Interviewer: The target is an archaeal SWIM-type domain-containing protein: MNKDPDRIESLVSEKRVKLHVFEPSQRKIWTVVGKGEEHWVDPSGLYCSCPAFYFGKLNGKDTCYHLDSVKLAQTENKVEKIIFSDDEFSDFLSGLLSDL

The starting nanobody is: QVQLVESGGGLVQPGGSLRLSCAASGFTSSGKKIIYMGWFRQAPGQGLEAVAAIFWSGVPLYYADSVKGRFTISRDNSKNTLYLQMNSLRAEDTAVYYCAASVTHASFLPSYFDYWGQGTLVTVSS

This is the structural model for those sequences.
Amino acid sequence: MNKDPDRIESLVSEKRVKLHVFEPSQRKIWTVVGKGEEHWVDPSGLYCSCPAFYFGKLNGKDTCYHLDSVKLAQTENKVEKIIFSDDEFSDFLSGLLSDL
Amino acid sequence: QVQLVESGGGLVQPGGSLRLSCAASGFTSSGKKIIYMGWFRQAPGQGLEAVAAIFWSGVPLYYADSVKGRFTISRDNSKNTLYLQMNSLRAEDTAVYYCAASVTHASFLPSYFDYWGQGTLVTVSS
Repeated sequence: MNKDPDRIESLVSEKRVKLHVFEPSQRKIWTVVGKGEEHWVDPSGLYCSCPAFYFGKLNGKDTCYHLDSVKLAQTENKVEKIIFSDDEFSDFLSGLLSDL
Repeated sequence: QVQLVESGGGLVQPGGSLRLSCAASGFTSSGKKIIYMGWFRQAPGQGLEAVAAIFWSGVPLYYADSVKGRFTISRDNSKNTLYLQMNSLRAEDTAVYYCAASVTHASFLPSYFDYWGQGTLVTVSS
């Protein structure tokens, strides 16, 4: 049975689609958060840091369920926004990129 | 091995104050970076409620509406210790308070926190 739509709904309903906004620059970082892991996502559909996106790209796919979850969360206004200061941007990135 | 240990619970009268502490250890040796720390509480017969959460740099990110203006979360970077200052305590604040940590930029719900302390009991009673 295809589970991708159920996974997408689950991620969105559990508020796992996150928008981090850094002030005053208004820089934005989108992530989708799992259990003990998270993936950086470009909401335009150009990038996700997950293995499914990387290997899917090698096989001609342009999406993954994390990207699809971001699109759904935006459509349903279920994005959880968190505000940081710009002083915290480097520390935020170091935590995010250590999983890549 | 990762460890969170709470202290500072006890019996206090309504209107009183307590300061909870949580000592974190073993994260560096485990290769895990704490991203968020927080306090959760569980009253008898209730589920876990998020009380407050803080970014690892020391910036508070969340307070429950029921505790805003009364509780302050903070962190001492030099001691790797999380605090919860609880002022103007009410009977409704009676609960077991848990320290928790997340290694992702997660929401402030219990299911998103990976590491938990044993809990410390706070009783507010006249």

All structures and binding outcomes here are computed predictions, not laboratory measurements.

Numbering each chain sequentially, what does A106F in the binder's CDR3 do?

Designer: Predicted affinity decreases. A methyl group becomes a bulky ring, but neither this design nor the start is placed reliably on the target, so contacts cannot explain the result.

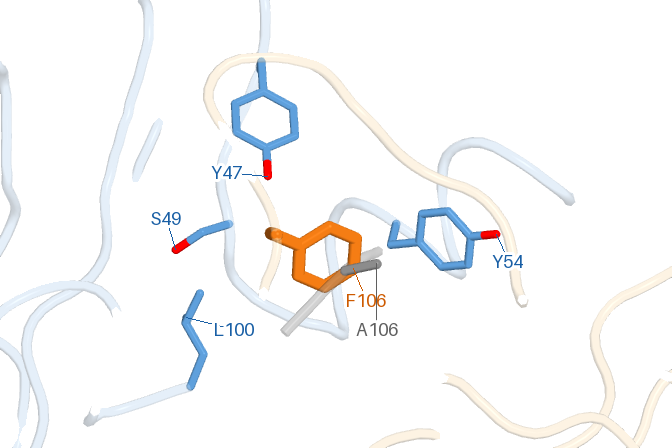
A106F near target Y47, Y54 and L100, with the old binder overlaid on the new pose, the old side chain gray, the new orange and target residues blue. Only one of the repeated predictions is pictured each time, with dashes for its possible hydrogen bonds; the text follows the consensus of the predictions, so the two can differ.

Interviewer: And T104S, in the same loop?

Designer: It is a poorer predicted binder. Serine keeps the hydroxyl and drops a methyl, but where it sits against the target is uncertain.

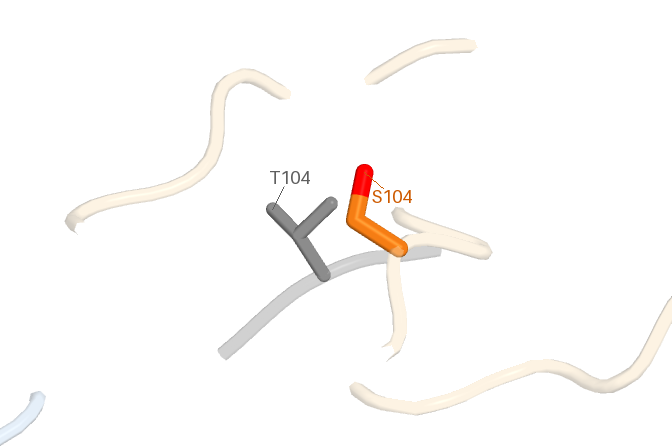
T104S, with the old binder overlaid on the new pose and no target residue close enough to draw.

Interviewer: What about D114N, further along CDR3?

Designer: That design is expected to be a weaker binder. It removes a negative charge at nearly constant size, with no dependable pose to interpret.

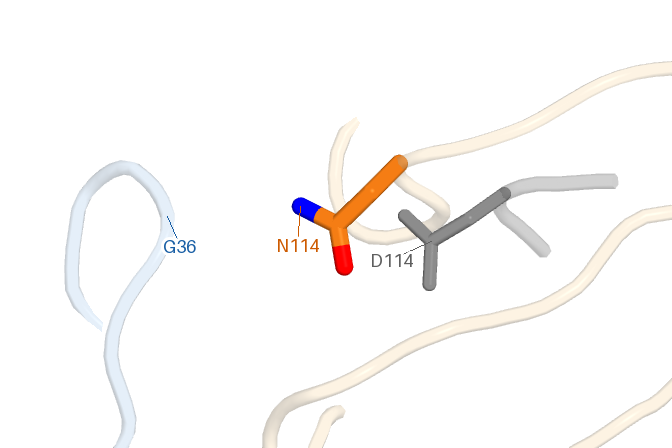
D114N beside target G36.

Interviewer: How does H105V in CDR3 fare?

Designer: Predicted affinity falls. A branched hydrocarbon replaces a polar ring, and the binding geometry remains unresolved.

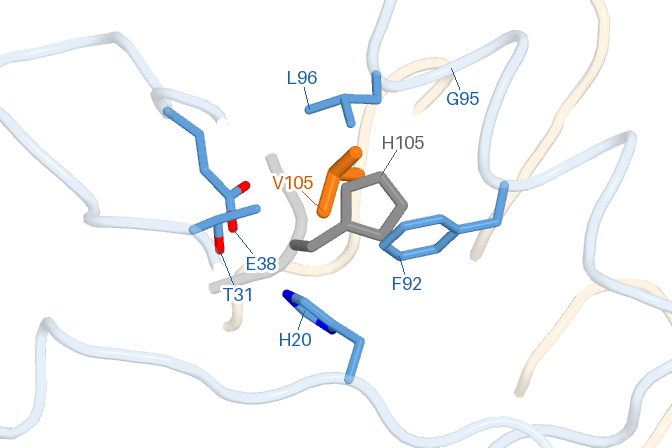
H105V with target H20, E38, F92 and L96.

Interviewer: And W56R, in CDR2?

Designer: It gives a poorer predicted binder. A large aromatic becomes a flexible cation, but the modelled complex is too uncertain to say why that hurts.

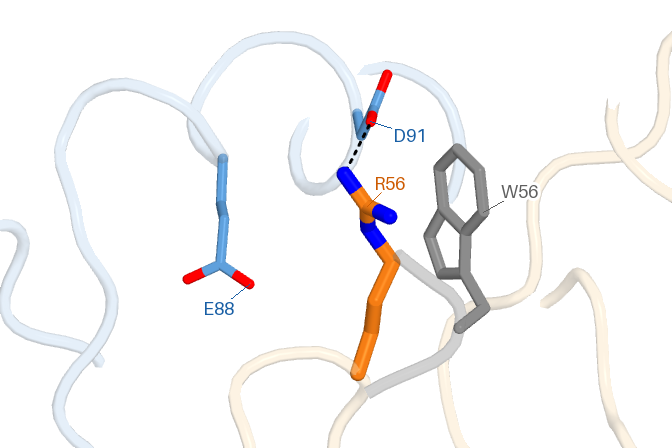
W56R with target E88 and D91.

Interviewer: What does D114H do?

Designer: Predicted affinity decreases, so the start remains the running best. Both substitutions here remove the negative charge, which may matter, though no trustworthy contacts support that inference.

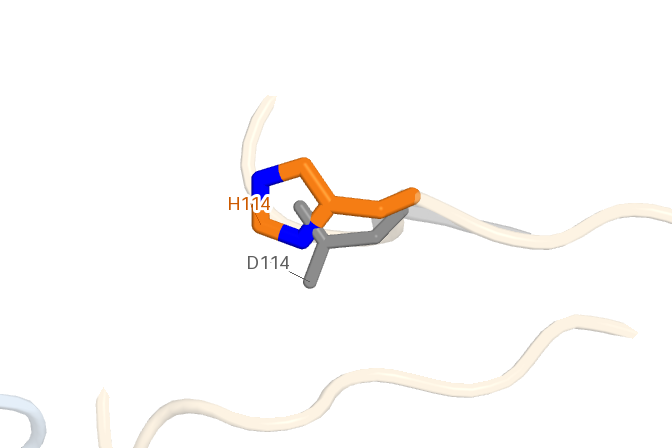
D114H, with the old binder overlaid on the new pose and no target residue within drawing range.

Interviewer: What about S107G in CDR3?

Designer: This is a far better predicted binder and becomes the running best. The nanobody now has a well-defined placement, with its G107 just grazing target I82. So little contact suggests an indirect benefit: glycine may relieve crowding or allow a backbone bend that serine disfavors.

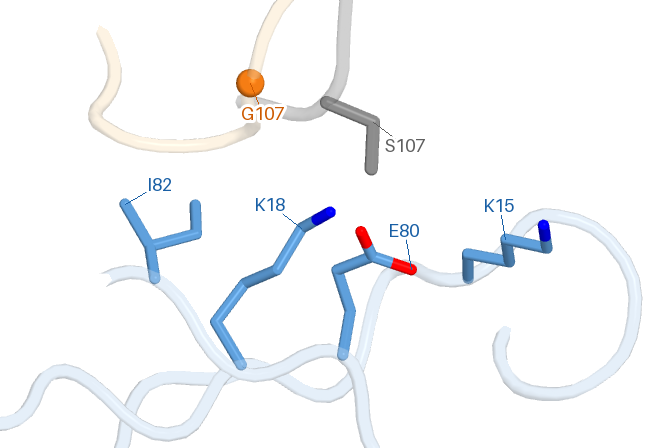
S107G with target K15, K18, E80 and I82.

Interviewer: With that carried forward, what does I35K in CDR1 do?

Designer: Predicted affinity increases, making S107G/I35K the running best. Lysine lies against target G95 as isoleucine does, and adds a salt bridge to target D99, plausibly the main benefit.

Nearby, binder K32 gains contact with target G36 and D99, and the binder's K33 backbone hydrogen-bonds to D99. Binder K33 and H105 lose contact with G95.

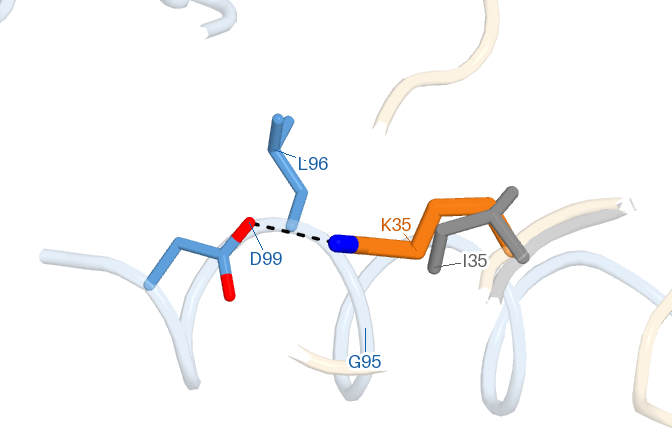
I35K with target G95, L96 and D99.

Interviewer: And A106W, in CDR3?

Designer: Predicted affinity drops sharply. Binder A106 rests against target V33 while its backbone hydrogen-bonds to target K18; with tryptophan, the nanobody has no reliable placement. Since phenylalanine also does poorly here, the site probably has little room.

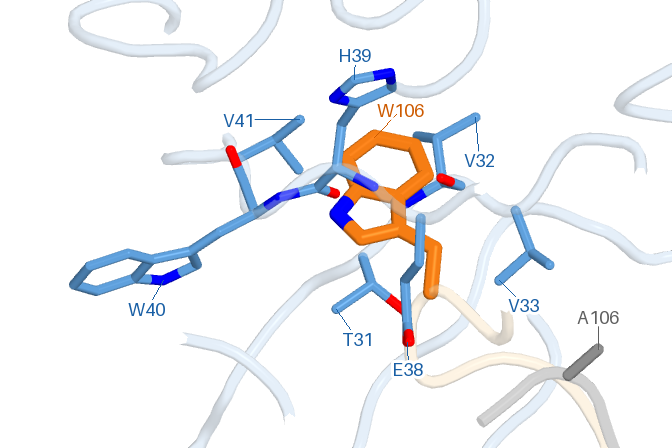
A106W overlaid on the earlier design's pose, with target V33, E38 and W40.

Interviewer: How does Y36H in CDR1 compare?

Designer: It is expected to be a much weaker binder. Tyrosine leans on target F84, whereas the smaller, more polar histidine holds no stable contact. Binder K32 also leaves target G36, and hydrogen bonds from binder K33 and W56 to target D99 and D91, respectively, disappear.

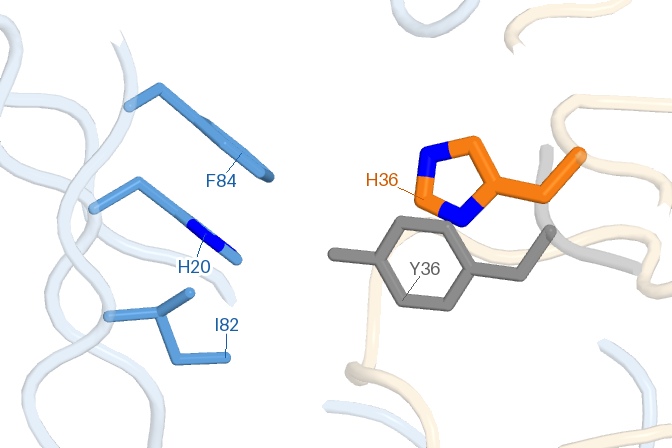
Y36H with target H20, I82 and F84.

Interviewer: What if the mutation is Y36I?

Designer: That too is a far poorer predicted binder. Contact with target F84 goes, as do the binder's K32 contacts and K33 backbone bond. Binder Y112 gains contact with target K18 and binder D114 bonds to the target's G36 backbone, without compensating. Together, the two variants suggest that reaching F84 takes tyrosine's size and shape, beyond simply a ring or a hydrophobic group.

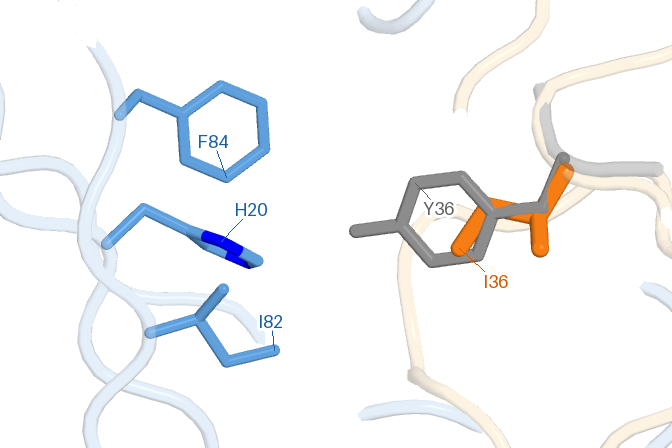
Y36I with target H20, I82 and F84.

Interviewer: What happens with F55R in CDR2?

Designer: Predicted affinity decreases. Phenylalanine nestles among target F84, E88, D91 and F92. Arginine keeps the first two, adding a salt bridge to E88 and a hydrogen bond to the target's I83 backbone, but loses D91 and F92.

Binder D114 gains a bond to target G36, while the K32 contacts and K33 bond go. The new polar links apparently cannot replace the aromatic fit.

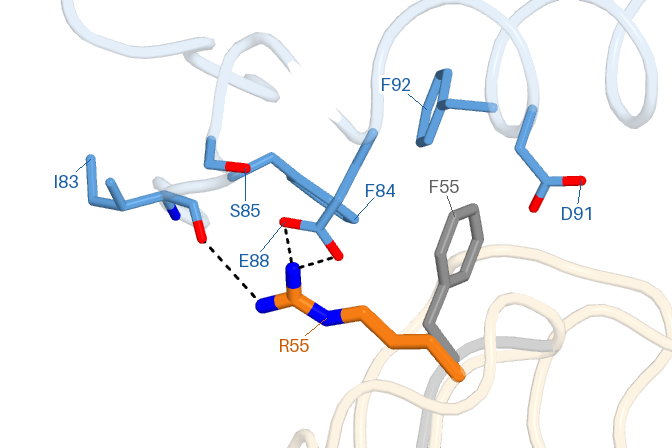
F55R with target I83, F84, E88, D91 and F92.

Interviewer: And next door, W56F?

Designer: Weaker binding is expected. Tryptophan lies against target D91 and hydrogen-bonds to its backbone; phenylalanine, smaller and lacking the ring NH, makes no lasting contact. Among other shifts, binder S57 trades packing against D91 for a hydrogen bond, and binder Y36 loses target F84, so the cost may extend beyond this position.

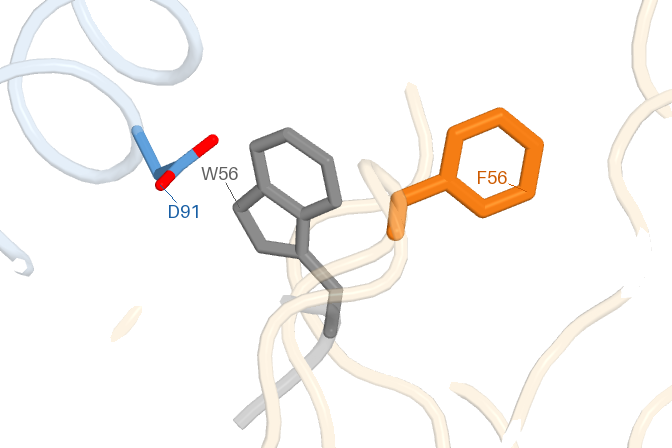
W56F beside target D91.

Interviewer: What does L61M in CDR2 do?

Designer: It yields a better predicted binder, and S107G/I35K/L61M becomes the running best. Both side chains touch target F84, though flexible, unbranched methionine may fit the ring more comfortably. Elsewhere, binder Y112 gains packing against target K18, and binder W56 loses its bond to the target's D91 backbone. These contacts do not clearly explain the gain.

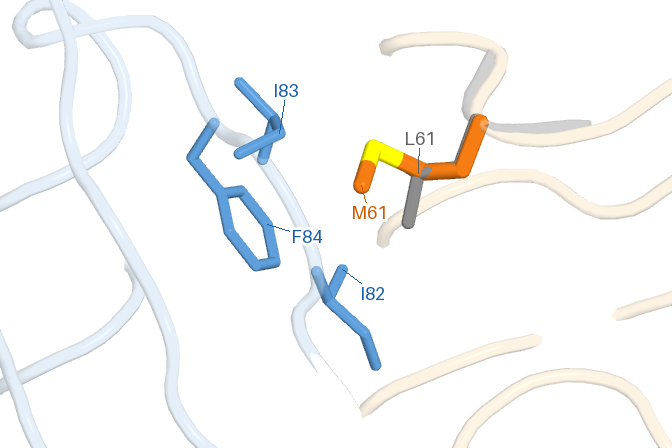
L61M with target I82, I83 and F84.

Interviewer: How about Y112N in CDR3?

Designer: Predicted affinity declines. Tyrosine hydrogen-bonds to target K18 and the backbones of E14 and K15, and lies along target R16 and K18. The shorter asparagine loses the K15 bond and the K18 packing, which may account for the decline. Binder H105, F108 and L109 gain contacts, but the binder's K32 contacts and K33 bond are lost.

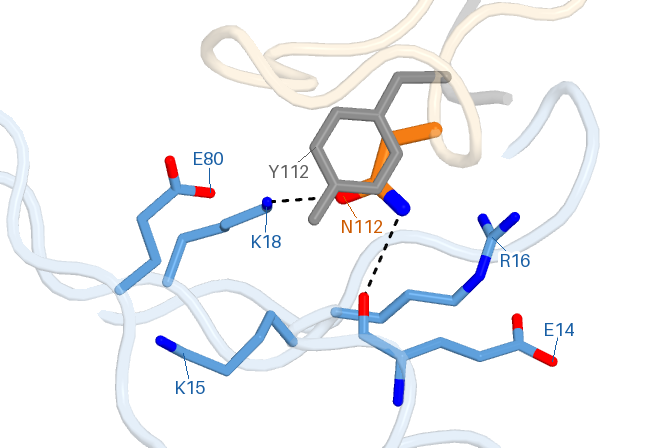
Y112N with target E14, K15, R16 and K18.

Interviewer: And V59T in CDR2?

Designer: Predicted affinity is essentially unchanged, so the running best keeps valine. Similarly shaped threonine retains the contact with target E88 and adds a hydrogen bond to it, perhaps only repaying the cost of displacing water.

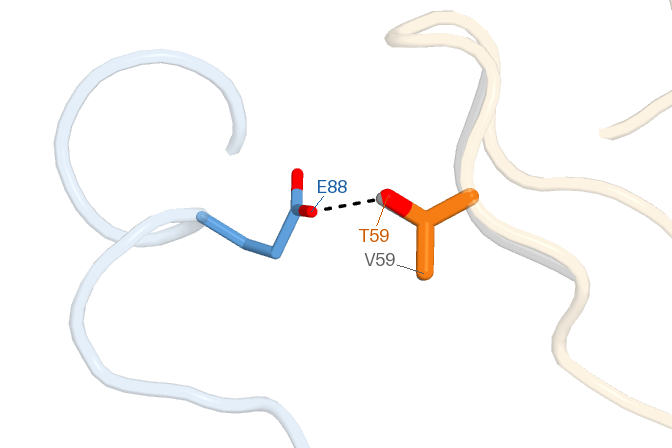
V59T beside target E88.

Interviewer: What does H105M in CDR3 do?

Designer: It is a poorer predicted binder. Both residues fit against target E38, F92 and L96 and bond to E38 through their backbone, but methionine lacks histidine's side-chain hydrogen bond to E38. It adds a backbone bond to target H20, while binder K32 trades its packing for a bond to the target's G36 backbone and binder K33 releases target D99. The missing E38 bond may contribute, alongside those CDR1 shifts.

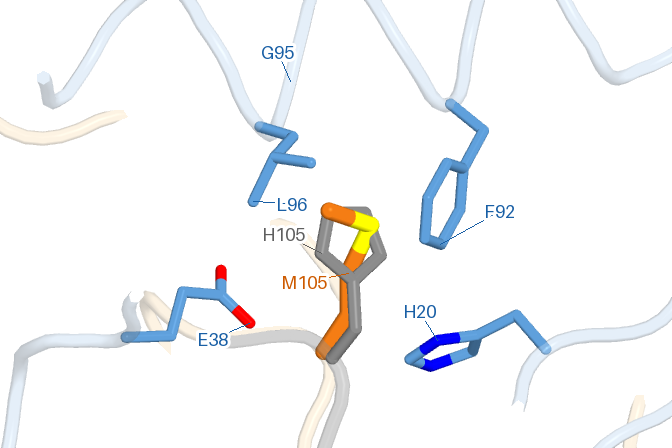
H105M with target H20, E38, F92 and L96.

Interviewer: Which design is best overall?

Designer: S107G/I35K/L61M, a far better predicted binder than the start, with a confidently modelled interface: QVQLVESGGGLVQPGGSLRLSCAASGFTSSGKKIKYMGWFRQAPGQGLEAVAAIFWSGVPMYYADSVKGRFTISRDNSKNTLYLQMNSLRAEDTAVYYCAASVTHAGFLPSYFDYWGQGTLVTVSS

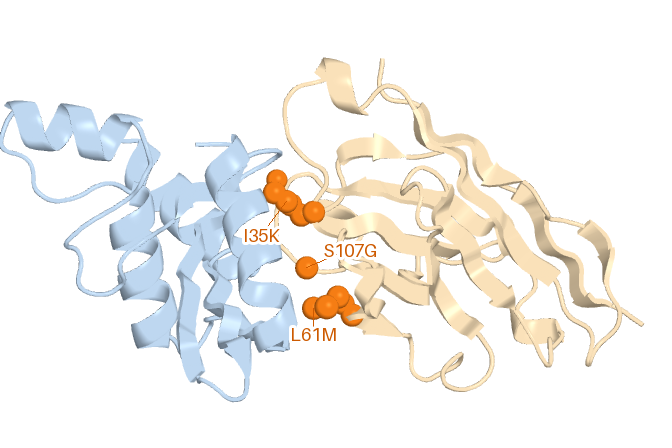
The final complex, with the target pale blue, the binder pale orange and side chains differing from the start as orange spheres.

Interviewer: What does this target want from a binder?

Designer: In CDR3, the predictions favor glycine at 107 and a small residue at 106, beside target V33. They also favor rings that both pack and hydrogen-bond: histidine at 105 against target E38, F92 and L96, and tyrosine at 112 along target E14, K15, R16 and K18.

In CDR1, they favor lysine at 35 opposite target D99. Around target F84, they prefer binder Y36, F55 and M61, two aromatics and a flexible hydrophobic chain, with binder W56 against target D91. Position 59 accepts valine or threonine.

The changes to avoid, by these predictions, are bulk at 106, smaller replacements for the aromatics at 36, 56 and 112, and arginine at 55, even though it makes a salt bridge.